Mutational analysis of an antibody Fv designed against a Nannocystis antitoxin-domain protein

The target is an antitoxin Xre/MbcA/ParS toxin-binding domain-containing protein from Nannocystis.

Target sequence, possibly a single domain of the protein: MMENLEDHYAGDAAWNAFAPLFRGQLADYASAEQLKQLLGGDEELADVVYGSVGDSALQWVIQPIPALSGLSPVQCLASDKTRNRLREMLLRMPR

Starting Fv, numbered sequentially along each chain: VH: EVQLVESGGGLVQPGGSLRLSCAASGFTISSYQMTWVRQAPGKGLEWIGYISIGGSVTYYASWAKSRSTISRDTSKNTVYLQMGSLRAEDMAVYYCARTRKNLPGVLDAWGQGTTVTVSS VL: AIRMTQSPSSFSASTGDRVTITCQASESVNNLLSWYQQKPGKAPKLLIYYVNNLHSGVPSRFSGSGSGTDFTLTISSLQPEDFATYYCAQLDVFSNLSHVFGGGTKVEIK

Predicted starting complex, target first:
Amino acid sequence: MMENLEDHYAGDAAWNAFAPLFRGQLADYASAEQLKQLLGGDEELADVVYGSVGDSALQWVIQPIPALSGLSPVQCLASDKTRNRLREMLLRMPR
Amino acid sequence: EVQLVESGGGLVQPGGSLRLSCAASGFTISSYQMTWVRQAPGKGLEWIGYISIGGSVTYYASWAKSRSTISRDTSKNTVYLQMGSLRAEDMAVYYCARTRKNLPGVLDAWGQGTTVTVSS
Amino acid sequence: AIRMTQSPSSFSASTGDRVTITCQASESVNNLLSWYQQKPGKAPKLLIYYVNNLHSGVPSRFSGSGSGTDFTLTISSLQPEDFATYYCAQLDVFSNLSHVFGGGTKVEIK
């Protein structure tokens, strides 16, 4: 049974310590600007996404994902609750 | 409180050019993707192009790419559309619109439009 | 590139009618589709974003549904202020985030 990831979100302090580790990841991505725009201009989030999924990032952010309760990453940005769901999924991804 | 006001429309000759302004209030344009859309008399909406969040890139519809420039002046909180080589089919109401923050593709604020008439 | 076909192009309806408007994409698309309302001489207004989410202040009689190639806007009980032209718009992610509008559906009073 999939949990509601946002209920387990580690918090903004954890995110703010985690996300800067990906700074500069977009430098090698041909679709970096499109990815940033899809993610609301959030370059930090785009760095994390690209650093996590690689060259398929543009396709990945628009597809439904079971861990996000069927939302896409782009759809998750519509509210704080679902934004936290996306952040927690990214925090949990194997590295 | 969010408002967009287009200006600069009017009568132009074929082969001429237009320069439209979109003055924004109630928000800072550099924090949003800003989009131009037009509507010919009795016709539907047609996307022209946009300027990215932060203003670093612009994108255009294929038909507009060779003759259009979207730019901005952040000190005036204003977006511009310049288009050359005008033809009869460019006669339209020109709207500027704002993409809602974190909702790509969603135009949540529109101006009232400015009308461009292309003479024969 | 994605094309959006809206149907019907126009129709007449009475206050209280249930109204359904469709948009069909030329190929399977993502859920970045929005609906706009436009009254004569006025700018478009956002109604629904991402298929089925009501924009702030939009009455609950408006709803959206669909996936893949087929999307619908429904007005459950048409009100006098709902006589307008309606447009769908799809974000074409793989064409530089271009906006693709349907041709519009004009709802007229019977």

All structures and binding outcomes described here are computed predictions, and none has been tested by experiment.

Round 1 tests heavy-chain V57→S in CDR-H2, which is predicted to bind far better than the starting design. The valine rests against target E33, whereas the serine only grazes it. Elsewhere, heavy-chain N102 gains a hydrogen bond to the backbone of target A78, and heavy-chain P104 gains contact with target L77. A small polar residue probably suits the charged glutamate better, and the closer fit of CDR-H3 may also contribute. This variant becomes the working design.

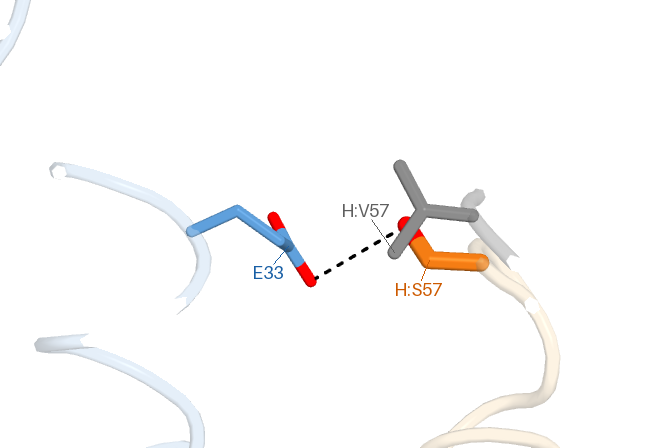
Heavy-chain V57→S beside target E33, with the old side chain in gray, the new one in orange and target residues in blue. These views use one predicted model apiece and draw its polar contacts as dashes; the text goes by what most predictions agree on, which may be fewer bonds.

In round 2, with heavy-chain P104→W + light-chain N30→V, predicted binding gets far worse. In the working design, the CDR-H3 proline sits against target L38, V74 and L77, and the CDR-L1 asparagine meets target I62. The variant cannot be placed reliably on the target. Tryptophan may be too large for the hydrophobic patch that proline occupies, although the two mutations are not separated.

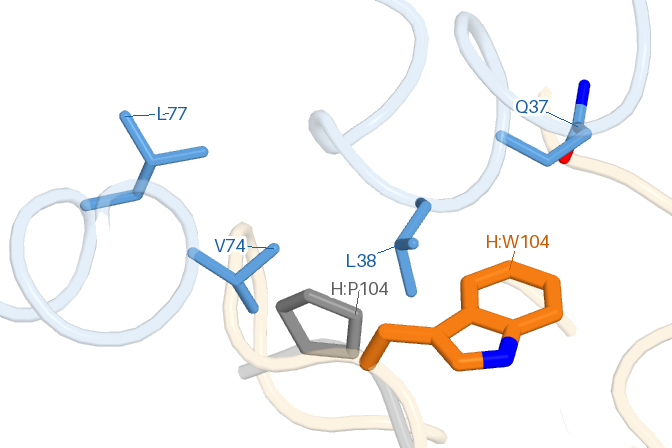
Heavy-chain P104→W with target Q37, L38, V74 and L77.

Bearing light-chain N31→G + L32→Y in round 3, the Fv is predicted to bind much less strongly than the working design. Before mutation, the CDR-L1 asparagine brushes target Q75 and the adjacent leucine contacts target V74. No dependable model of the new complex emerges. Glycine could loosen the loop, or tyrosine could crowd the target surface.

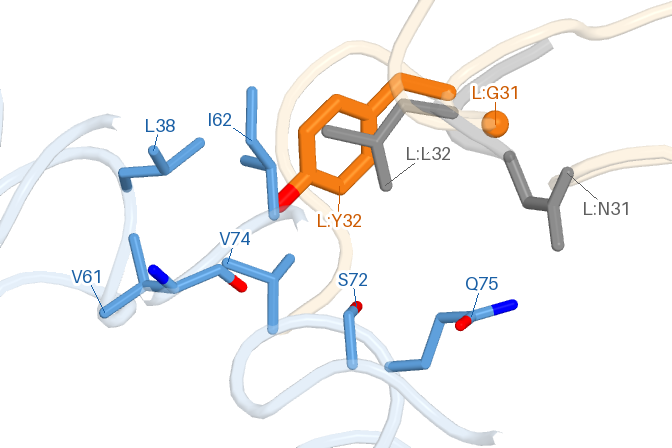
Light-chain N31→G + L32→Y, overlaid on the working design's pose, with target L38, V61, I62, S72, V74 and Q75.

In round 4, the computed affinity of heavy-chain L103→E + light-chain L97→F comes out far behind that of the working design. The CDR-H3 leucine normally covers target A78, while the CDR-L3 leucine lies along a target helix at Q34, Q37 and L38. The variant's binding mode is unresolved. A charge at a nonpolar contact and a rigid ring against the helix are both plausible liabilities.

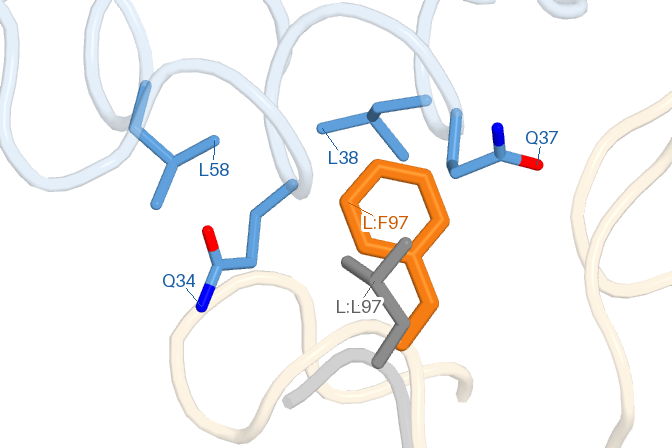
Light-chain L97→F, overlaid on the working design's pose, with target Q34, Q37, L38 and L58.

Following heavy-chain N102→Y + light-chain F94→Q in round 5, the Fv is expected to bind far more weakly. The CDR-H3 asparagine contacts target L77 and hydrogen-bonds to the backbone of target A78, and the CDR-L3 phenylalanine lies across target L58, Q59 and I62. The new contacts cannot be assigned with confidence. Losing either the amide or the hydrophobic ring could account for the decline.

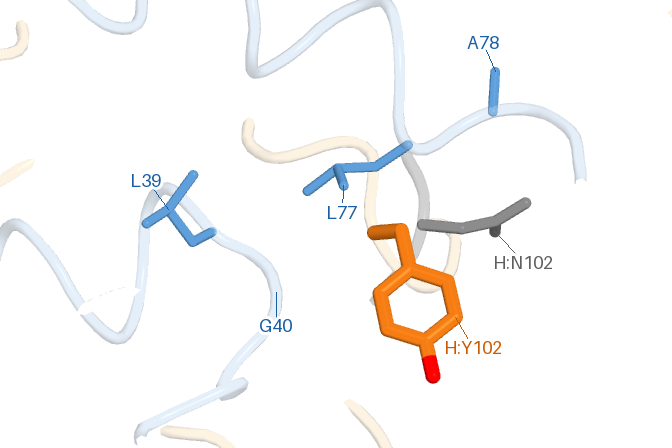
Heavy-chain N102→Y with target L39, G40, L77 and A78.

Once heavy-chain S31→D + K101→R is introduced in round 6, the Fv is predicted to bind more tightly. In CDR-H3, arginine keeps the lysine's contact with target loop residue G40 and adds a hydrogen bond to its backbone. Neither serine nor aspartate at the CDR-H1 position makes a persistent target contact. The guanidinium group is a good donor for a backbone carbonyl and offers the likelier explanation, but its effect is not isolated. Both mutations join heavy-chain V57→S in the working design.

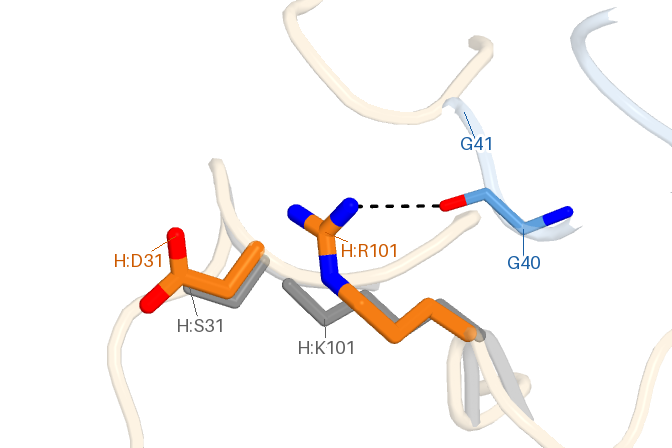
Heavy-chain S31→D + K101→R with target G40 and G41.

Versus the updated working design, light-chain F94→Y + L97→G in round 7 is predicted to bind far worse. The original phenylalanine covers target L58, Q59 and I62, and the leucine meets target Q37 and L38. The variant has no well-defined placement. Tyrosine adds a hydroxyl at a largely nonpolar site, while glycine removes a packing side chain and may make CDR-L3 more flexible. Either could be costly.

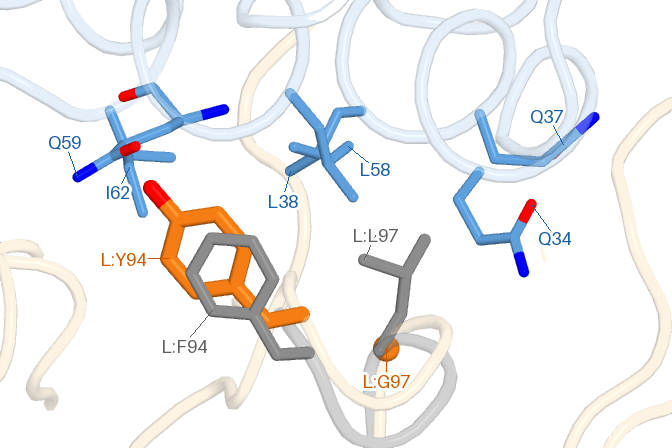
Light-chain F94→Y + L97→G, overlaid on the working design's pose, with target Q34, Q37, L38, L58, Q59 and I62.

In round 8, with heavy-chain N102→H, modelled binding gets worse. Histidine only skims target L77 and A78 and lacks the asparagine's hydrogen bond to the target backbone. Heavy-chain P104 also loses contact with target L77. Although histidine can donate a hydrogen bond, its ring apparently cannot reproduce the geometry of the smaller amide.

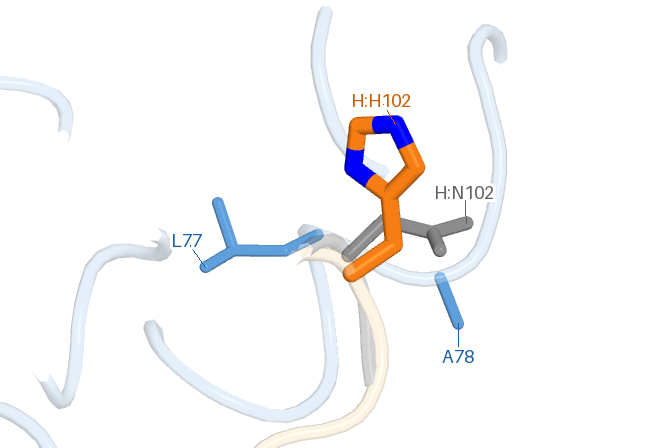
Heavy-chain N102→H with target L77 and A78.

Bearing heavy-chain N102→F in round 9, the Fv is predicted to bind less strongly than the working design. Phenylalanine keeps contact with target L77 and reaches L39 and G40, but its ring cannot supply the hydrogen bond to target A78. Light-chain L97 picks up target Q34, while heavy-chain P104 loses target L77 and light-chain L32 loses target V74. The added packing seems insufficient to offset these losses.

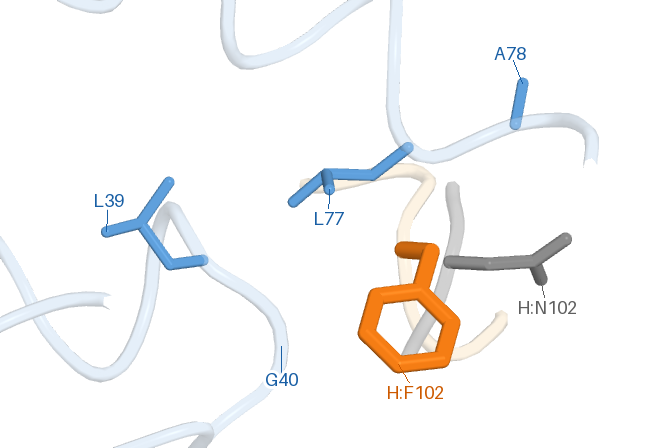
Heavy-chain N102→F with target L39, G40, L77 and A78.

In round 10, the computed affinity of light-chain V29→I + F94→S falls far behind that of the working design. The CDR-L1 valine has no lasting target contact, whereas the phenylalanine spans target L58, Q59 and I62. The variant's position on the target is uncertain. Removal of the ring is the more direct explanation, though isoleucine could also alter the shape of CDR-L1.

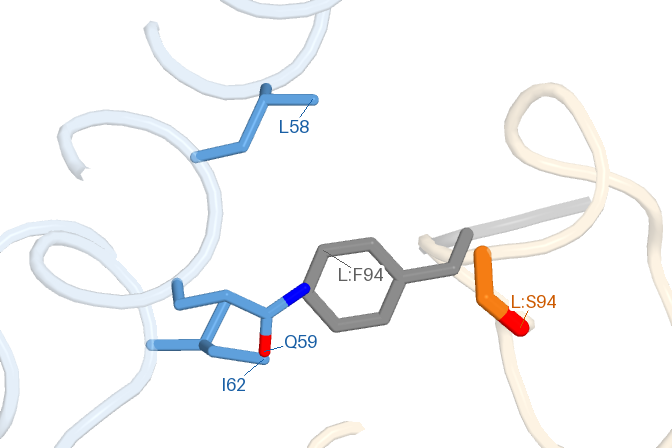
Light-chain F94→S with target L58, Q59 and I62.

Following heavy-chain N102→Y alone in round 11, the Fv is expected to bind more weakly. Like phenylalanine, tyrosine contacts target L39, G40 and L77. As with both other rings at this position, the hydrogen bond to target A78 disappears and heavy-chain P104 loses target L77, suggesting a shared cause. The decline is smaller than in round 5, so light-chain F94→Q probably added to that loss, although the working design has since changed.

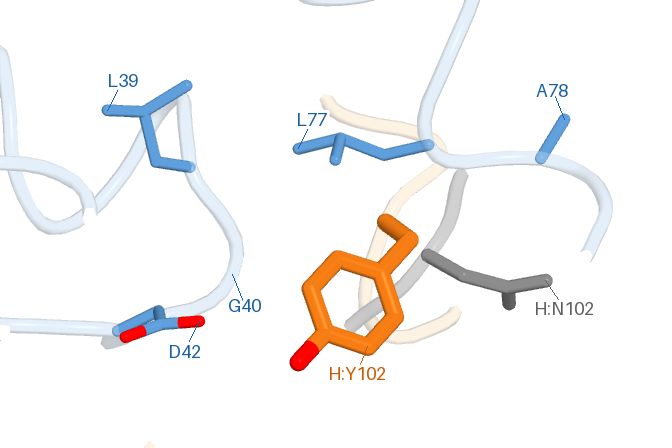
Heavy-chain N102→Y with target L39, G40, D42, L77 and A78.

Once heavy-chain I29→V is introduced in round 12, the Fv is predicted to bind about as before. Neither residue at this CDR-H1 position engages the target consistently, which fits the lack of effect from a conservative change. The mutation is not carried forward.

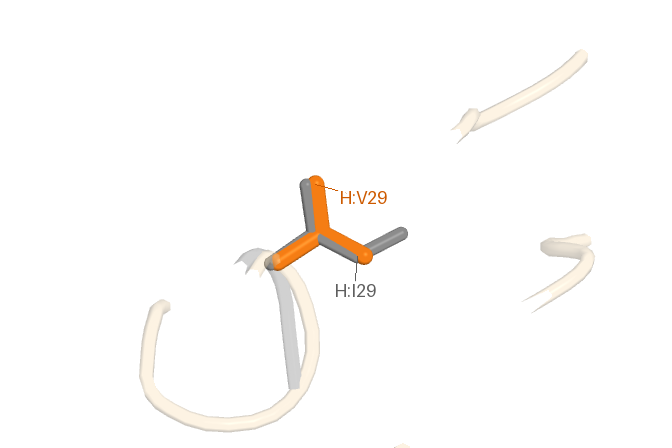
Heavy-chain I29→V, with no target residue near enough to be drawn.

Versus the working design, heavy-chain L103→P in round 13 is predicted to bind far worse. The leucine rests on target A78, and no reliable complex is obtained with proline. Proline shortens the hydrophobic reach, removes a backbone NH and restricts the backbone, so it may both weaken this contact and distort the surrounding CDR-H3.

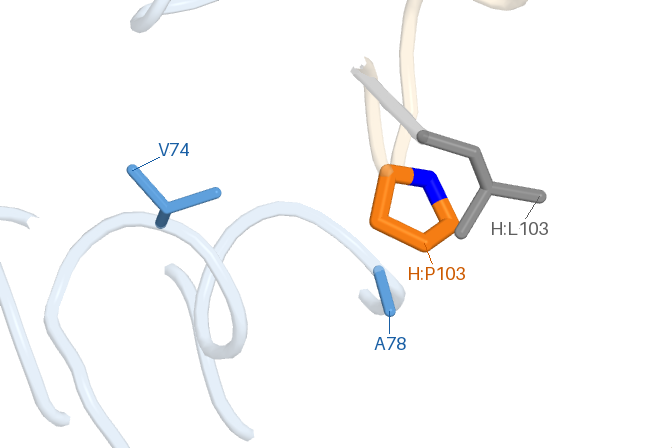
Heavy-chain L103→P with target V74 and A78.

In round 14, with heavy-chain G55→S + light-chain F94→S, modelled binding gets worse. The CDR-H2 glycine has no regular target contact, and its replacement lightly touches target E33. In CDR-L3, the phenylalanine's packing against target L58, Q59 and I62 shrinks to a glancing contact between serine and target Q59. The lost hydrophobic coverage is the probable cause.

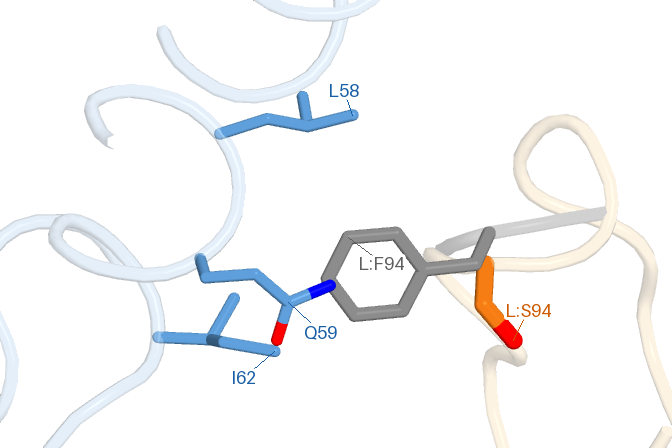
Light-chain F94→S with target L58, Q59 and I62.

Bearing heavy-chain Y32→H + G55→S in round 15, the Fv is predicted to bind with essentially unchanged strength. The CDR-H1 position makes no sustained target contact before or after, and the serine again grazes target E33. Heavy-chain I53 gains packing against target Q37 and G41, without evident benefit. The tolerance of this pair points to light-chain F94→S as the liability in round 14. Neither mutation is retained.

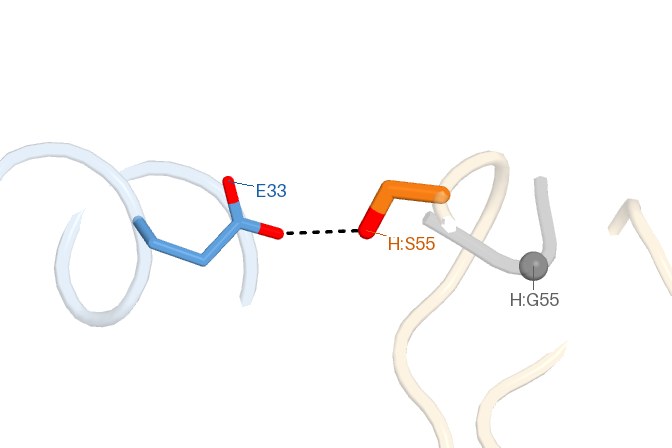
Heavy-chain G55→S with target E33.

The best design overall is that of round 6, carrying heavy-chain S31→D + V57→S + K101→R. It is predicted to bind far better than the starting design, and its interface is modelled with moderate confidence.

Final Fv sequence: VH: EVQLVESGGGLVQPGGSLRLSCAASGFTISDYQMTWVRQAPGKGLEWIGYISIGGSSTYYASWAKSRSTISRDTSKNTVYLQMGSLRAEDMAVYYCARTRRNLPGVLDAWGQGTTVTVSS VL: AIRMTQSPSSFSASTGDRVTITCQASESVNNLLSWYQQKPGKAPKLLIYYVNNLHSGVPSRFSGSGSGTDFTLTISSLQPEDFATYYCAQLDVFSNLSHVFGGGTKVEIK

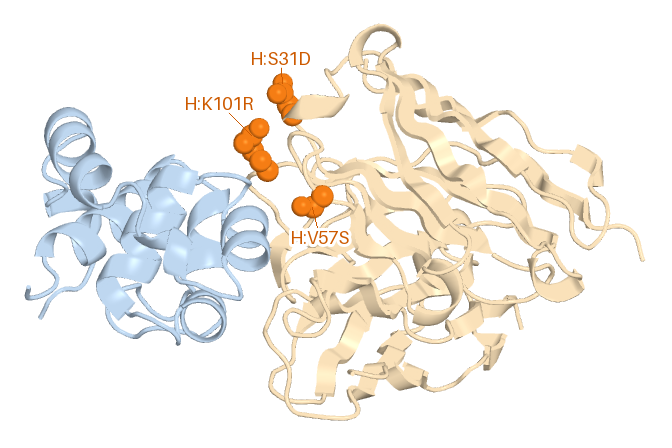
The whole final complex, with the target in pale blue, the Fv in pale orange and the side chains that differ from the start as orange spheres.

The predictions favor hydrophobic coverage of the target's helices, supported by well-placed hydrogen bonds. Light-chain F94 and V93 cover target L58 and I62, light-chain V93 and L97 meet target L38, and light-chain L32 meets target V74. Heavy-chain L103 and P104 extend this nonpolar surface over target L38, V74, L77 and A78. Among the polar positions, heavy-chain 102 favors asparagine, which bonds to the backbone of target A78. Heavy-chain 57 favors serine over valine, and in the final model both it and heavy-chain S56 hydrogen-bond to target E33. Arginine at heavy-chain 101 probably helps through the backbone of target G40, while the heavy-chain I53 backbone and light-chain N96 bond to target Q37 and Q34, respectively.

The predictions argue against rings at heavy-chain 102, even those that add packing, and against proline at heavy-chain 103. They also favor keeping the compact heavy-chain P104, the aromatic light-chain F94 and the aliphatic light-chain L32 and L97, although the evidence for these positions comes only from paired mutations.